Biochemist: The target is arsenate reductase from Rhodobacterales: MEPIKIKEKGMRPSKMPDICAGGVHCATETEMILYGLKTCDTCRKALKSLPEAEFVDVRADGMPEGVLEMALAQFGTALVNTRSTTWRGLSEEQRGQAPLDLLRAHPTLMKRPLIVVGDGQMHLGWTAQTRTALGVS

The starting design is a 72-residue minibinder: QSEQYIIDRYARALIMLLKMPPSEAALEIARRNLRILKAIVEYSDNEELKLLRDEWRDAVVVLEEALARMAQ

The predicted pose of the binder on its target:
């Protein structure tokens, strides 16, 4: 997969810290973060339409606890993908854990992408609703 | 036969594969299954099949990384 690049977390992906060179950690790049997996086709499609988004791979880099808590507050159990193979492989005891604990232990259970905009709005999935909200057709 | 049958078989295979220790044989199985699922998904709109293909792609990456660490 590749090469999307990026990156790095936190602050700047590979090509980016430059202000006027276009590879920039401008406010607009830090105003939108896409949480997902680099191996997820829907995440890849979303990133093509959102070139200013910073990408965070939740298996490799983790997800900030506050973001996960906010997403759970907004989406509830809809955040957990019970159609995933990860879910199918859990025991009944594991499936009974609180969603926060499940998602911390098994990041791949989170539905993807989760897109967080600088004003705190969150969008789950690359749906027509998400695309309309973000101005993408 | 049906897409659900394919989903169930490949999901079960993935669960079993990920419980095994990393090995070159496991990686070869994962690469082969990913190739098969990519072909199936090209002619399907089934979102669960697309998810499963992504999960097998993730398994390949996980196995590649694990084997690379074991070789160091």
């Amino acid at each position: 997969m590749e090469p999307i690049k990026i990156k790095e977390k936190g602050m700047r992906p590979s090509k980016m810290p430059d202000i006027c060179a276009g590879g920039v950690h401008c406010a607009t790049e830090t105003e939108m973060i896409l949480y997902g997996l680099k191996t997820c086709d829907t995440c890849r499609k979303a990133l093509k339409s959102l070139p200013e988004a910073e990408f965070v791979d939740v298996r490799a880099d983790g997800m900030p606890e506050g973001v996960l808590e906010m997403a759970l507050a907004q989406f509830g159990t809809a955040l957990v993908n019970t159609r995933s193979t990860t879910w199918r492989g859990l025991s009944e005891e594991q499936r009974g854990q609180a969603p926060l604990d499940l998602l911390r232990a098994h990041p791949t259970l989170m539905k993807r992408p989760l897109i967080v905009v600088g004003d705190g709005q969150m969008h789950l999935g690359w749906t027509a609703q998400t695309r309309t909200a973000l101005g993408v057709s | 036969q049906s897409e659900q049958y394919i989903i169930d078989r490949y999901a079960r295979a993935l669960i079993m594969l990920l419980k095994m220790p990393p090995s070159e044989a496991a990686l070869e199985i994962a690469r082969r299954n990913l190739r098969i699922l990519k072909a199936i998904v090209e002619y399907s709109d089934n979102e669960e099949l697309k998810l499963l293909r992504d999960e097998w792609r993730d398994a390949v990456v996980v196995l590649e990384e694990a084997l690379a660490r074991m070789a160091q």

Where do they meet?

Structural biologist: Binder helix 1 lies against target Thr85, Arg88 and Gly89, in a helix. Binder helix 3 runs past target Ser84 and Thr85, the loop residues Thr39 and Cys40, and the helical residues Asp41, Arg44 and Arg59. None of these binders has been made or assayed; structures and outcomes alike are computed.

Biochemist: Does binding rise after the binder mutation p.Val61Pro?

Structural biologist: No, it is predicted to fall sharply. Val61 in helix 3 rests against target Thr39, and with proline there is no reliable bound arrangement. Proline lacks a backbone amide hydrogen and probably disrupts the helix.

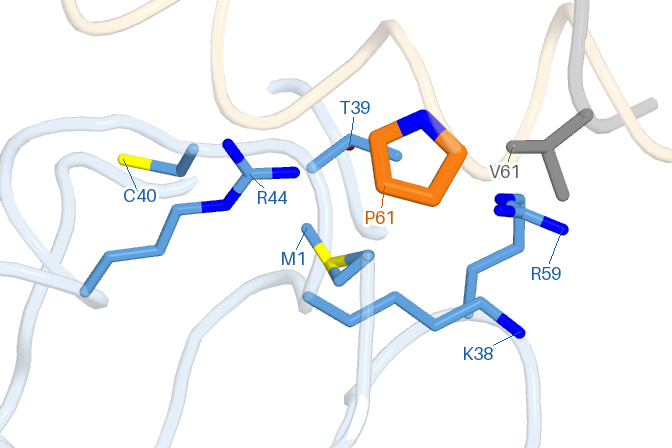
Binder p.Val61Pro overlaid on the earlier pose near target Lys38, Thr39 and Arg59, with the old side chain gray, the new one orange and target residues blue. These views use one predicted model apiece and draw its polar contacts as dashes; the text goes by what most predictions agree on, which may be fewer bonds.

Biochemist: Does p.Asp58Glu help or hurt?

Structural biologist: It helps predicted binding. Asp58 in helix 3 hydrogen-bonds to target Thr39 and forms a salt bridge with target Arg59. Glutamate keeps both and also nestles against target Leu37 and Arg59, probably thanks to its extra methylene. Although binder Val61 loses target Thr39 and binder Glu65 loses target Lys38, this becomes the best design so far.

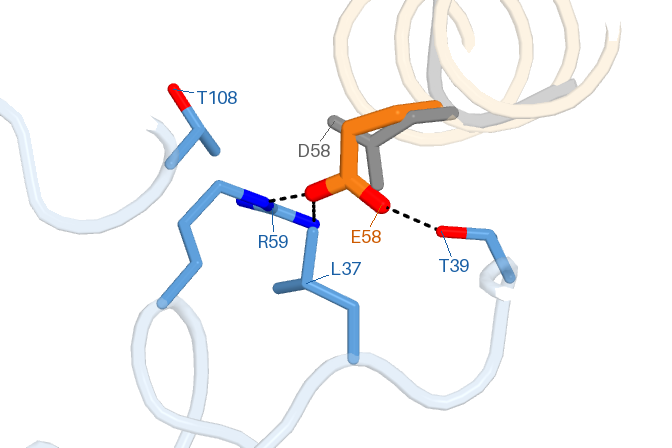
Binder p.Asp58Glu with target Leu37, Thr39 and Arg59.

Biochemist: Building on that, what is the impact of p.Glu55Tyr?

Structural biologist: Computed binding strength decreases greatly. Glu55 in helix 3 sits against target Ser84 and Thr85, hydrogen-bonding to the threonine's backbone and side chain. The tyrosine variant finds no convincing fit, presumably because its ring cannot reproduce the carboxylate's bonds.

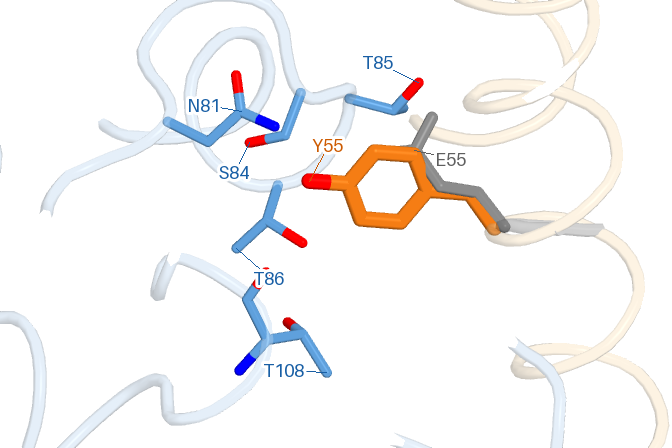
Binder p.Glu55Tyr overlaid on the earlier pose near target Ser84 and Thr85.

Biochemist: Is p.Gln4Arg/p.Ala30Leu likely to be harmful?

Structural biologist: Yes, it is predicted to be very harmful, leaving no dependable complex. Gln4 in helix 1 only grazes target Arg88, and Ala30 in helix 2 has no lasting target contact. Charge repulsion or disturbed binder packing is possible, but the contacts don't settle it.

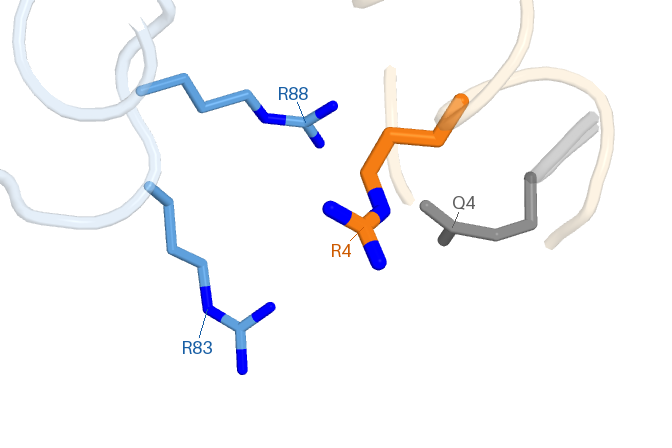
Binder p.Gln4Arg overlaid on the earlier pose near target Arg83 and Arg88.

Biochemist: Would p.Asp54Asn count as affinity-maturing?

Structural biologist: No, it severely erodes predicted affinity. Asp54 in helix 3 lies against target Cys40 and Asp41 and hydrogen-bonds to the latter's backbone. Asparagine is nearly the same size yet leaves the binder's placement uncertain, suggesting that the negative charge matters.

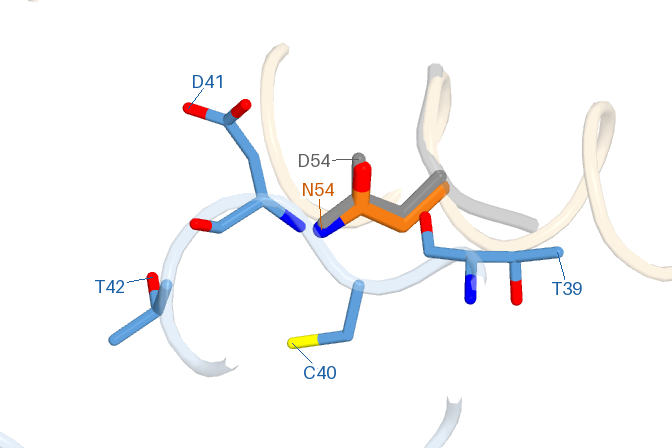
Binder p.Asp54Asn overlaid on the earlier pose near target Cys40 and Asp41.

Biochemist: Is binding impaired by p.Leu51Tyr/p.Glu65Trp?

Structural biologist: Yes, heavily impaired in the prediction, with no credible docking. In the best design so far, helix 3 uses Leu51 to touch target Ser84 and Glu65 to form a salt bridge with target Arg59. Crowding by the rings or loss of that bridge could be responsible.

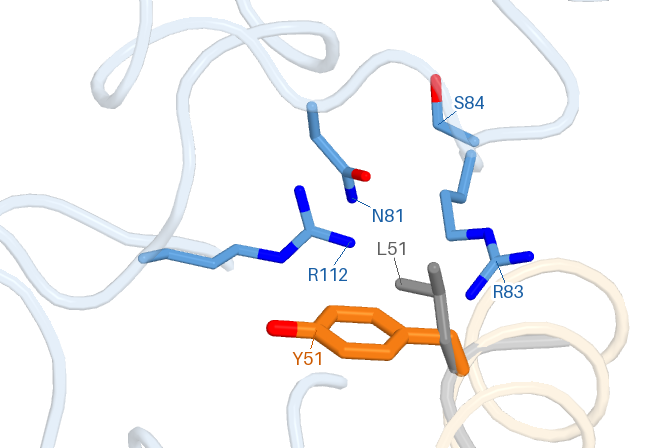
Binder p.Leu51Tyr with target Asn81, Arg83, Ser84 and Arg112.

Biochemist: Does binding rise after p.Glu55Ala?

Structural biologist: No, modelled binding falls steeply, and no clear pose emerges. Alanine cannot make the glutamate's hydrogen bonds to target Thr85. Since small and large replacements both fare badly, losing those bonds is a likelier explanation than crowding alone.

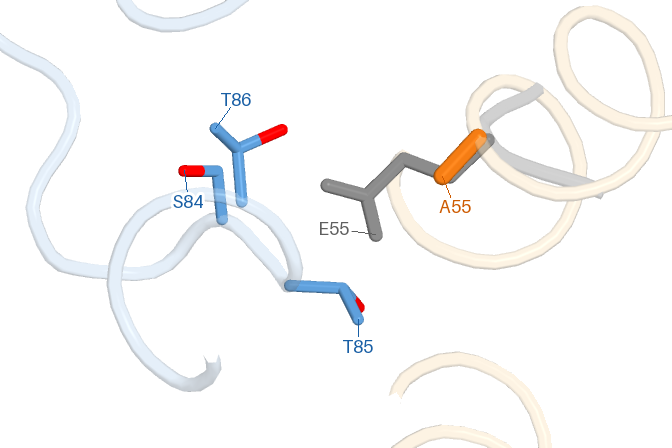
Binder p.Glu55Ala overlaid on the earlier pose near target Ser84, Thr85 and Thr86.

Biochemist: Does p.Ile7Gln/p.Leu51Met help or hurt?

Structural biologist: It hurts predicted binding. Position 7 in helix 1 loses its faint contact with target Arg88, and binder Met51 only brushes target Asn81 and Arg83, whereas leucine rests on Ser84. Binder Ala11 also comes off target Arg88. Looser packing seems plausible, though neither mutation can be singled out.

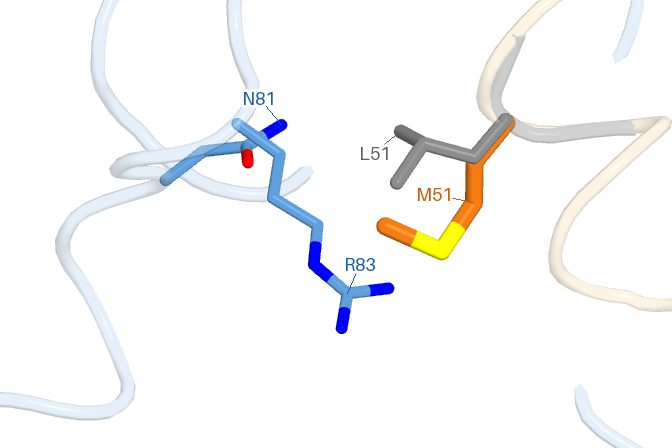
Binder p.Leu51Met near target Asn81 and Arg83, with the old binder overlaid on the new pose.

Biochemist: How does p.Leu18Arg affect binding strength?

Structural biologist: Predicted binding strength increases. Leu18 in helix 1 makes no persistent target contact, while the longer, polar arginine hydrogen-bonds to target Thr85, which may explain the gain. Binder Leu51 also picks up target Arg83, while binder Ile15 loses target Thr85. The mutation is carried forward.

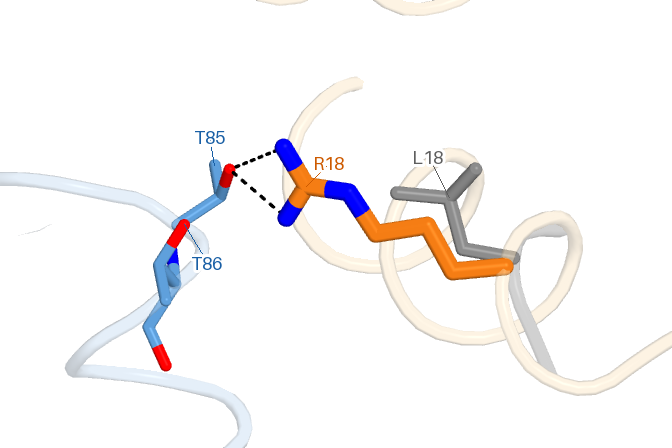
Binder p.Leu18Arg with target Thr85 and Thr86.

Biochemist: Is p.Arg12Asp/p.Lys50Gln likely to harm binding?

Structural biologist: No, it is expected to be beneficial. Arg12 in helix 1 has no stable target partner, but aspartate forms a salt bridge with target Arg88, while binder Glu48 loses its own bridge to that residue. Position 50 in helix 3 makes no regular contact before or after. The new charge pair is a plausible cause, but this trial doesn't isolate it. Both mutations join the best design so far.

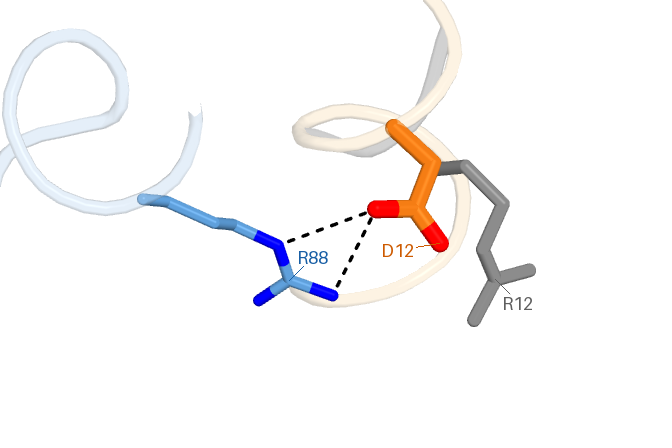
Binder p.Arg12Asp with target Arg88.

Biochemist: Would p.Arg57Phe mature affinity?

Structural biologist: No, computed affinity stays about flat. Arg57 in helix 3 touches target Thr39 and Arg44 and hydrogen-bonds to the threonine's backbone. Phenylalanine keeps only the packing against that threonine. Relief from the two arginines' like charges may offset the lost bond. The binder keeps Arg57.

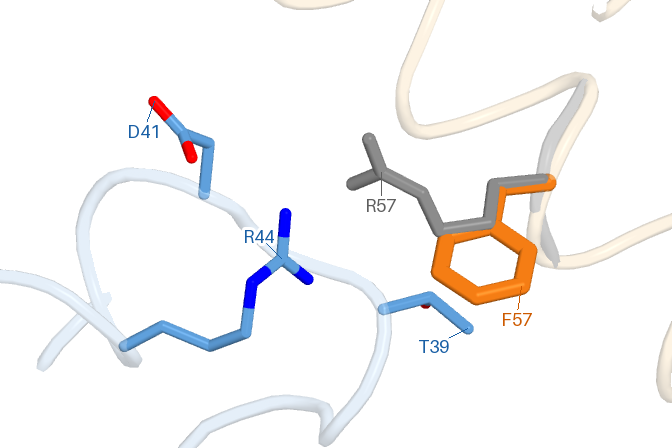
Binder p.Arg57Phe with target Thr39, Asp41 and Arg44.

Biochemist: Is binding impaired by p.Glu58Tyr?

Structural biologist: Yes, predicted binding is badly impaired. Tyrosine contacts target Thr39, Arg59 and Thr108 and hydrogen-bonds to that arginine. However, it gives up the salt bridge, the hydrogen bond to target Thr39 and the contact with target Leu37. Binder Val62 also leaves target Arg59. Aromatic packing apparently cannot replace the carboxylate.

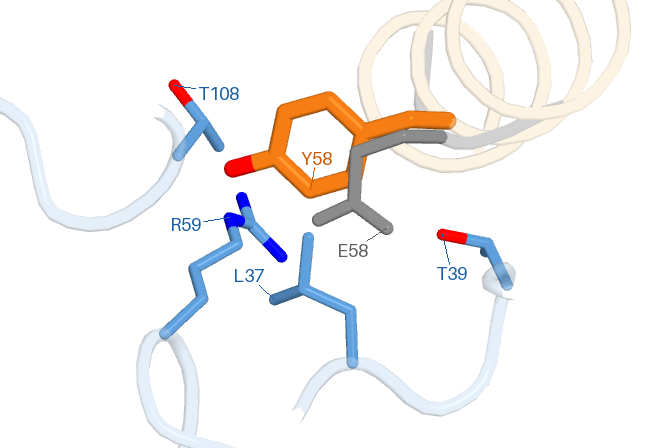
Binder p.Glu58Tyr with target Leu37, Thr39, Arg59 and Thr108.

Biochemist: Does binding rise after p.Asp12Leu/p.Arg18Ala?

Structural biologist: No, it falls a long way in the prediction. Binder Leu12 loses the bridge to target Arg88, and binder Ala18 merely skims that arginine, with no bond to target Thr85. The binder shifts: its Asp8 and Ala11 leave target Arg88, and its Leu14 leaves target Thr85. New hydrogen bonds, from binder Glu47 to target Ala128 and from binder Arg53 and Asp54 to target Thr42, don't compensate. The replaced pair may help hold helix 1 in place.

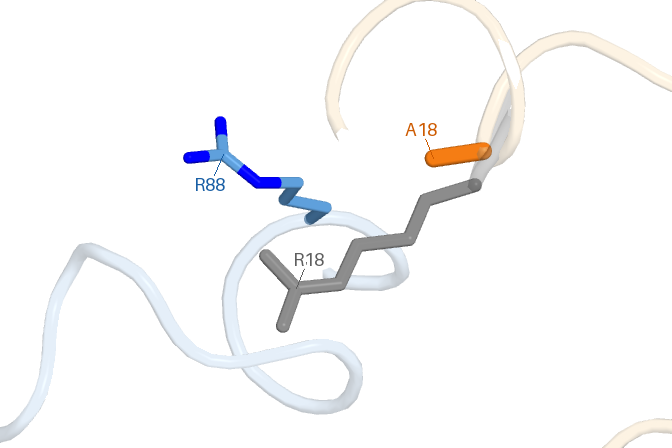
Binder p.Arg18Ala near target Arg88, with the old binder overlaid on the new pose.

Biochemist: Does p.Leu51Val/p.Glu55Ile help or hurt?

Structural biologist: It hurts modelled binding greatly, leaving no well-defined complex. Binder Leu51 lies against target Arg83 and Ser84, which valine may not reach, and isoleucine cannot supply the glutamate's bonds to target Thr85. That fits the other trials at position 55, though either mutation could contribute.

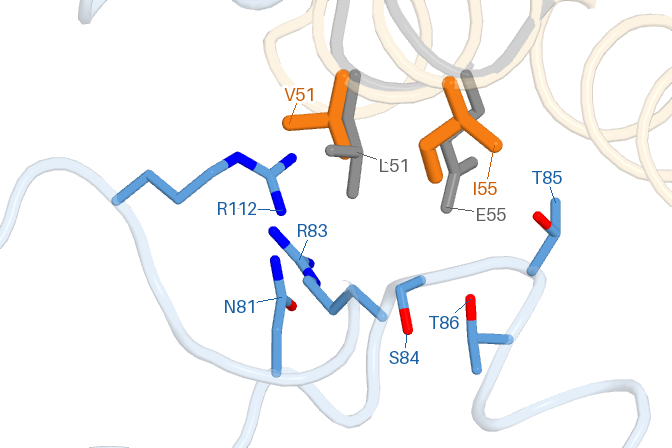
Binder p.Leu51Val/p.Glu55Ile overlaid on the earlier pose near target Arg83, Ser84 and Thr85.

Biochemist: What is the impact of p.Arg57Tyr?

Structural biologist: Predicted binding strength is essentially unaffected. Like phenylalanine, tyrosine leans on target Thr39 but sheds both the backbone hydrogen bond and the like-charge encounter with target Arg44. The same trade-off may apply, and the mutation is not kept.

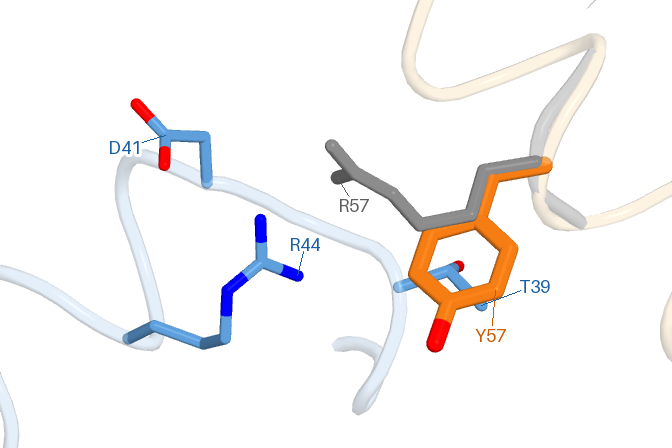
Binder p.Arg57Tyr with target Thr39, Asp41 and Arg44.

Biochemist: Is p.Asp54Pro likely to be harmful?

Structural biologist: Yes, it is expected to be very harmful, and the binder cannot be placed reliably. Proline removes the carboxylate that bonds to the backbone of target Asp41, and may also kink helix 3.

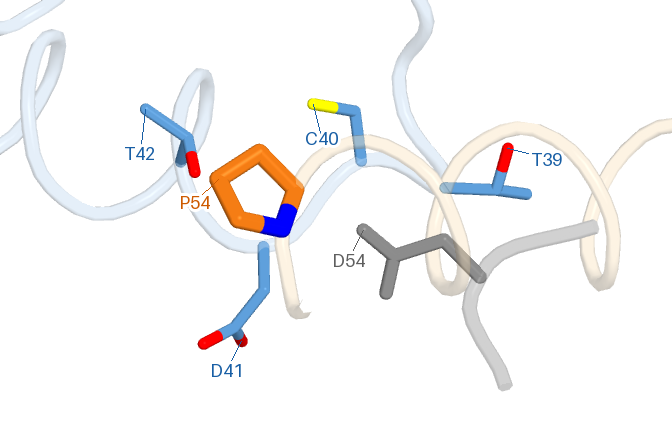
Binder p.Asp54Pro overlaid on the earlier pose near target Cys40 and Asp41.

Biochemist: Would p.Arg53Tyr/p.Glu58Asn be considered affinity-maturing?

Structural biologist: No, it strongly erodes computed affinity. Arg53 in helix 3 forms a salt bridge with target Asp41, which tyrosine hardly reaches. Binder Asn58 makes only a hydrogen bond to target Arg59. Binder Gln50 gains a hydrogen bond to target Asp41, while binder Arg57 slips off target Arg44. Losing the salt bridges probably matters, but their shares are unknown.

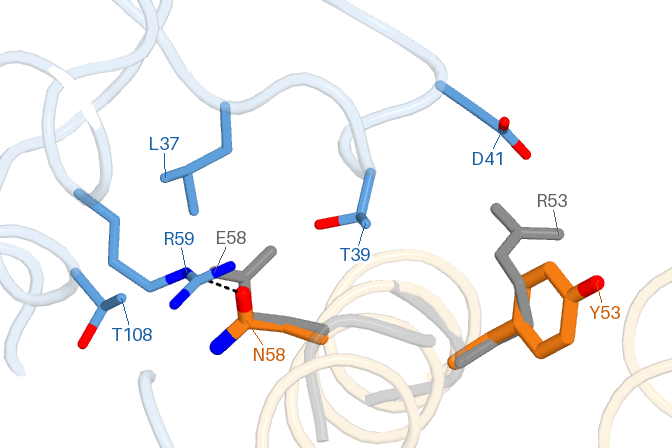
Binder p.Arg53Tyr/p.Glu58Asn with target Leu37, Thr39, Asp41 and Arg59.

Biochemist: Is binding impaired by p.Glu58Arg?

Structural biologist: Yes, modelled binding is severely impaired, with no trustworthy arrangement. Glutamate pairs with target Arg59, so a positive side chain here probably turns attraction into repulsion.

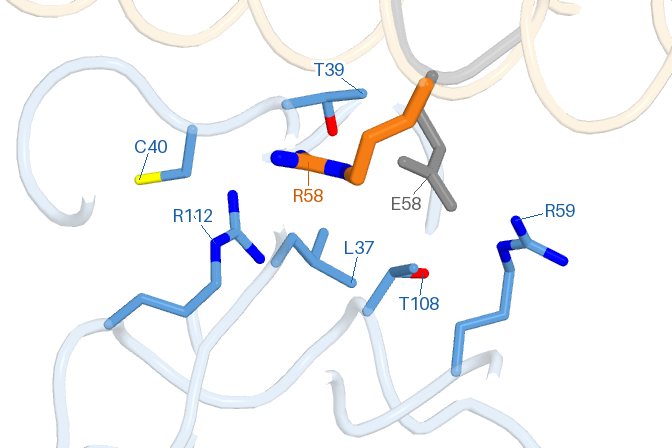
Binder p.Glu58Arg overlaid on the earlier pose near target Leu37, Thr39 and Arg59.

Biochemist: Which design is best overall?

Structural biologist: The one carrying p.Arg12Asp/p.Leu18Arg/p.Lys50Gln/p.Asp58Glu, predicted to be far better than the start, with a confidently modelled interface: QSEQYIIDRYADALIMLRKMPPSEAALEIARRNLRILKAIVEYSDNEELQLLRDEWREAVVVLEEALARMAQ

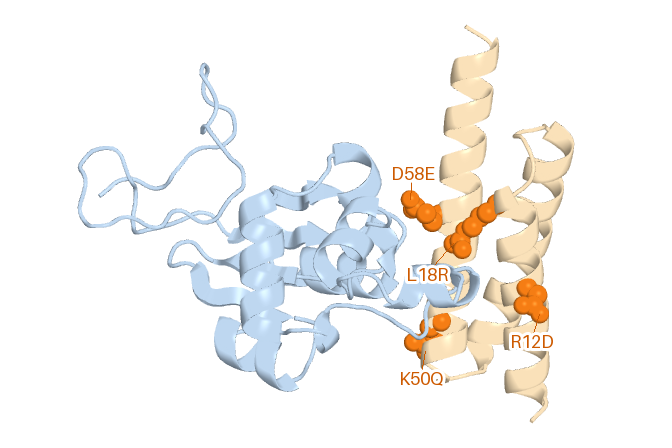
The whole final complex, with the target pale blue, the binder pale orange and side chains that differ from the start as orange spheres.

Biochemist: What does this target want from a binder?

Structural biologist: The predictions favor acidic anchors on binder helix 3: Asp54 for the backbone of target Asp41, Glu55 for target Thr85, and Glu58, in preference to aspartate, for target Leu37, Thr39 and Arg59. Binder Leu51 against target Ser84 and binder Arg53 opposite target Asp41 also look worth keeping, though that evidence comes from paired mutations.

On helix 1, they favor a long hydrogen-bond donor, Arg18, reaching target Thr85, and the acids Asp8 and Asp12 beside target Arg88, although Asp12 is never changed alone. Binder Ala11, Leu14 and Ile15 supply nonpolar packing.

Binder position 57 accepts arginine, phenylalanine or tyrosine about equally. The predictions argue against proline in the contacting stretch of helix 3, against stripping the polar groups from positions 12 and 18 together, and against giving up the negative charge at 54, 55 or 58.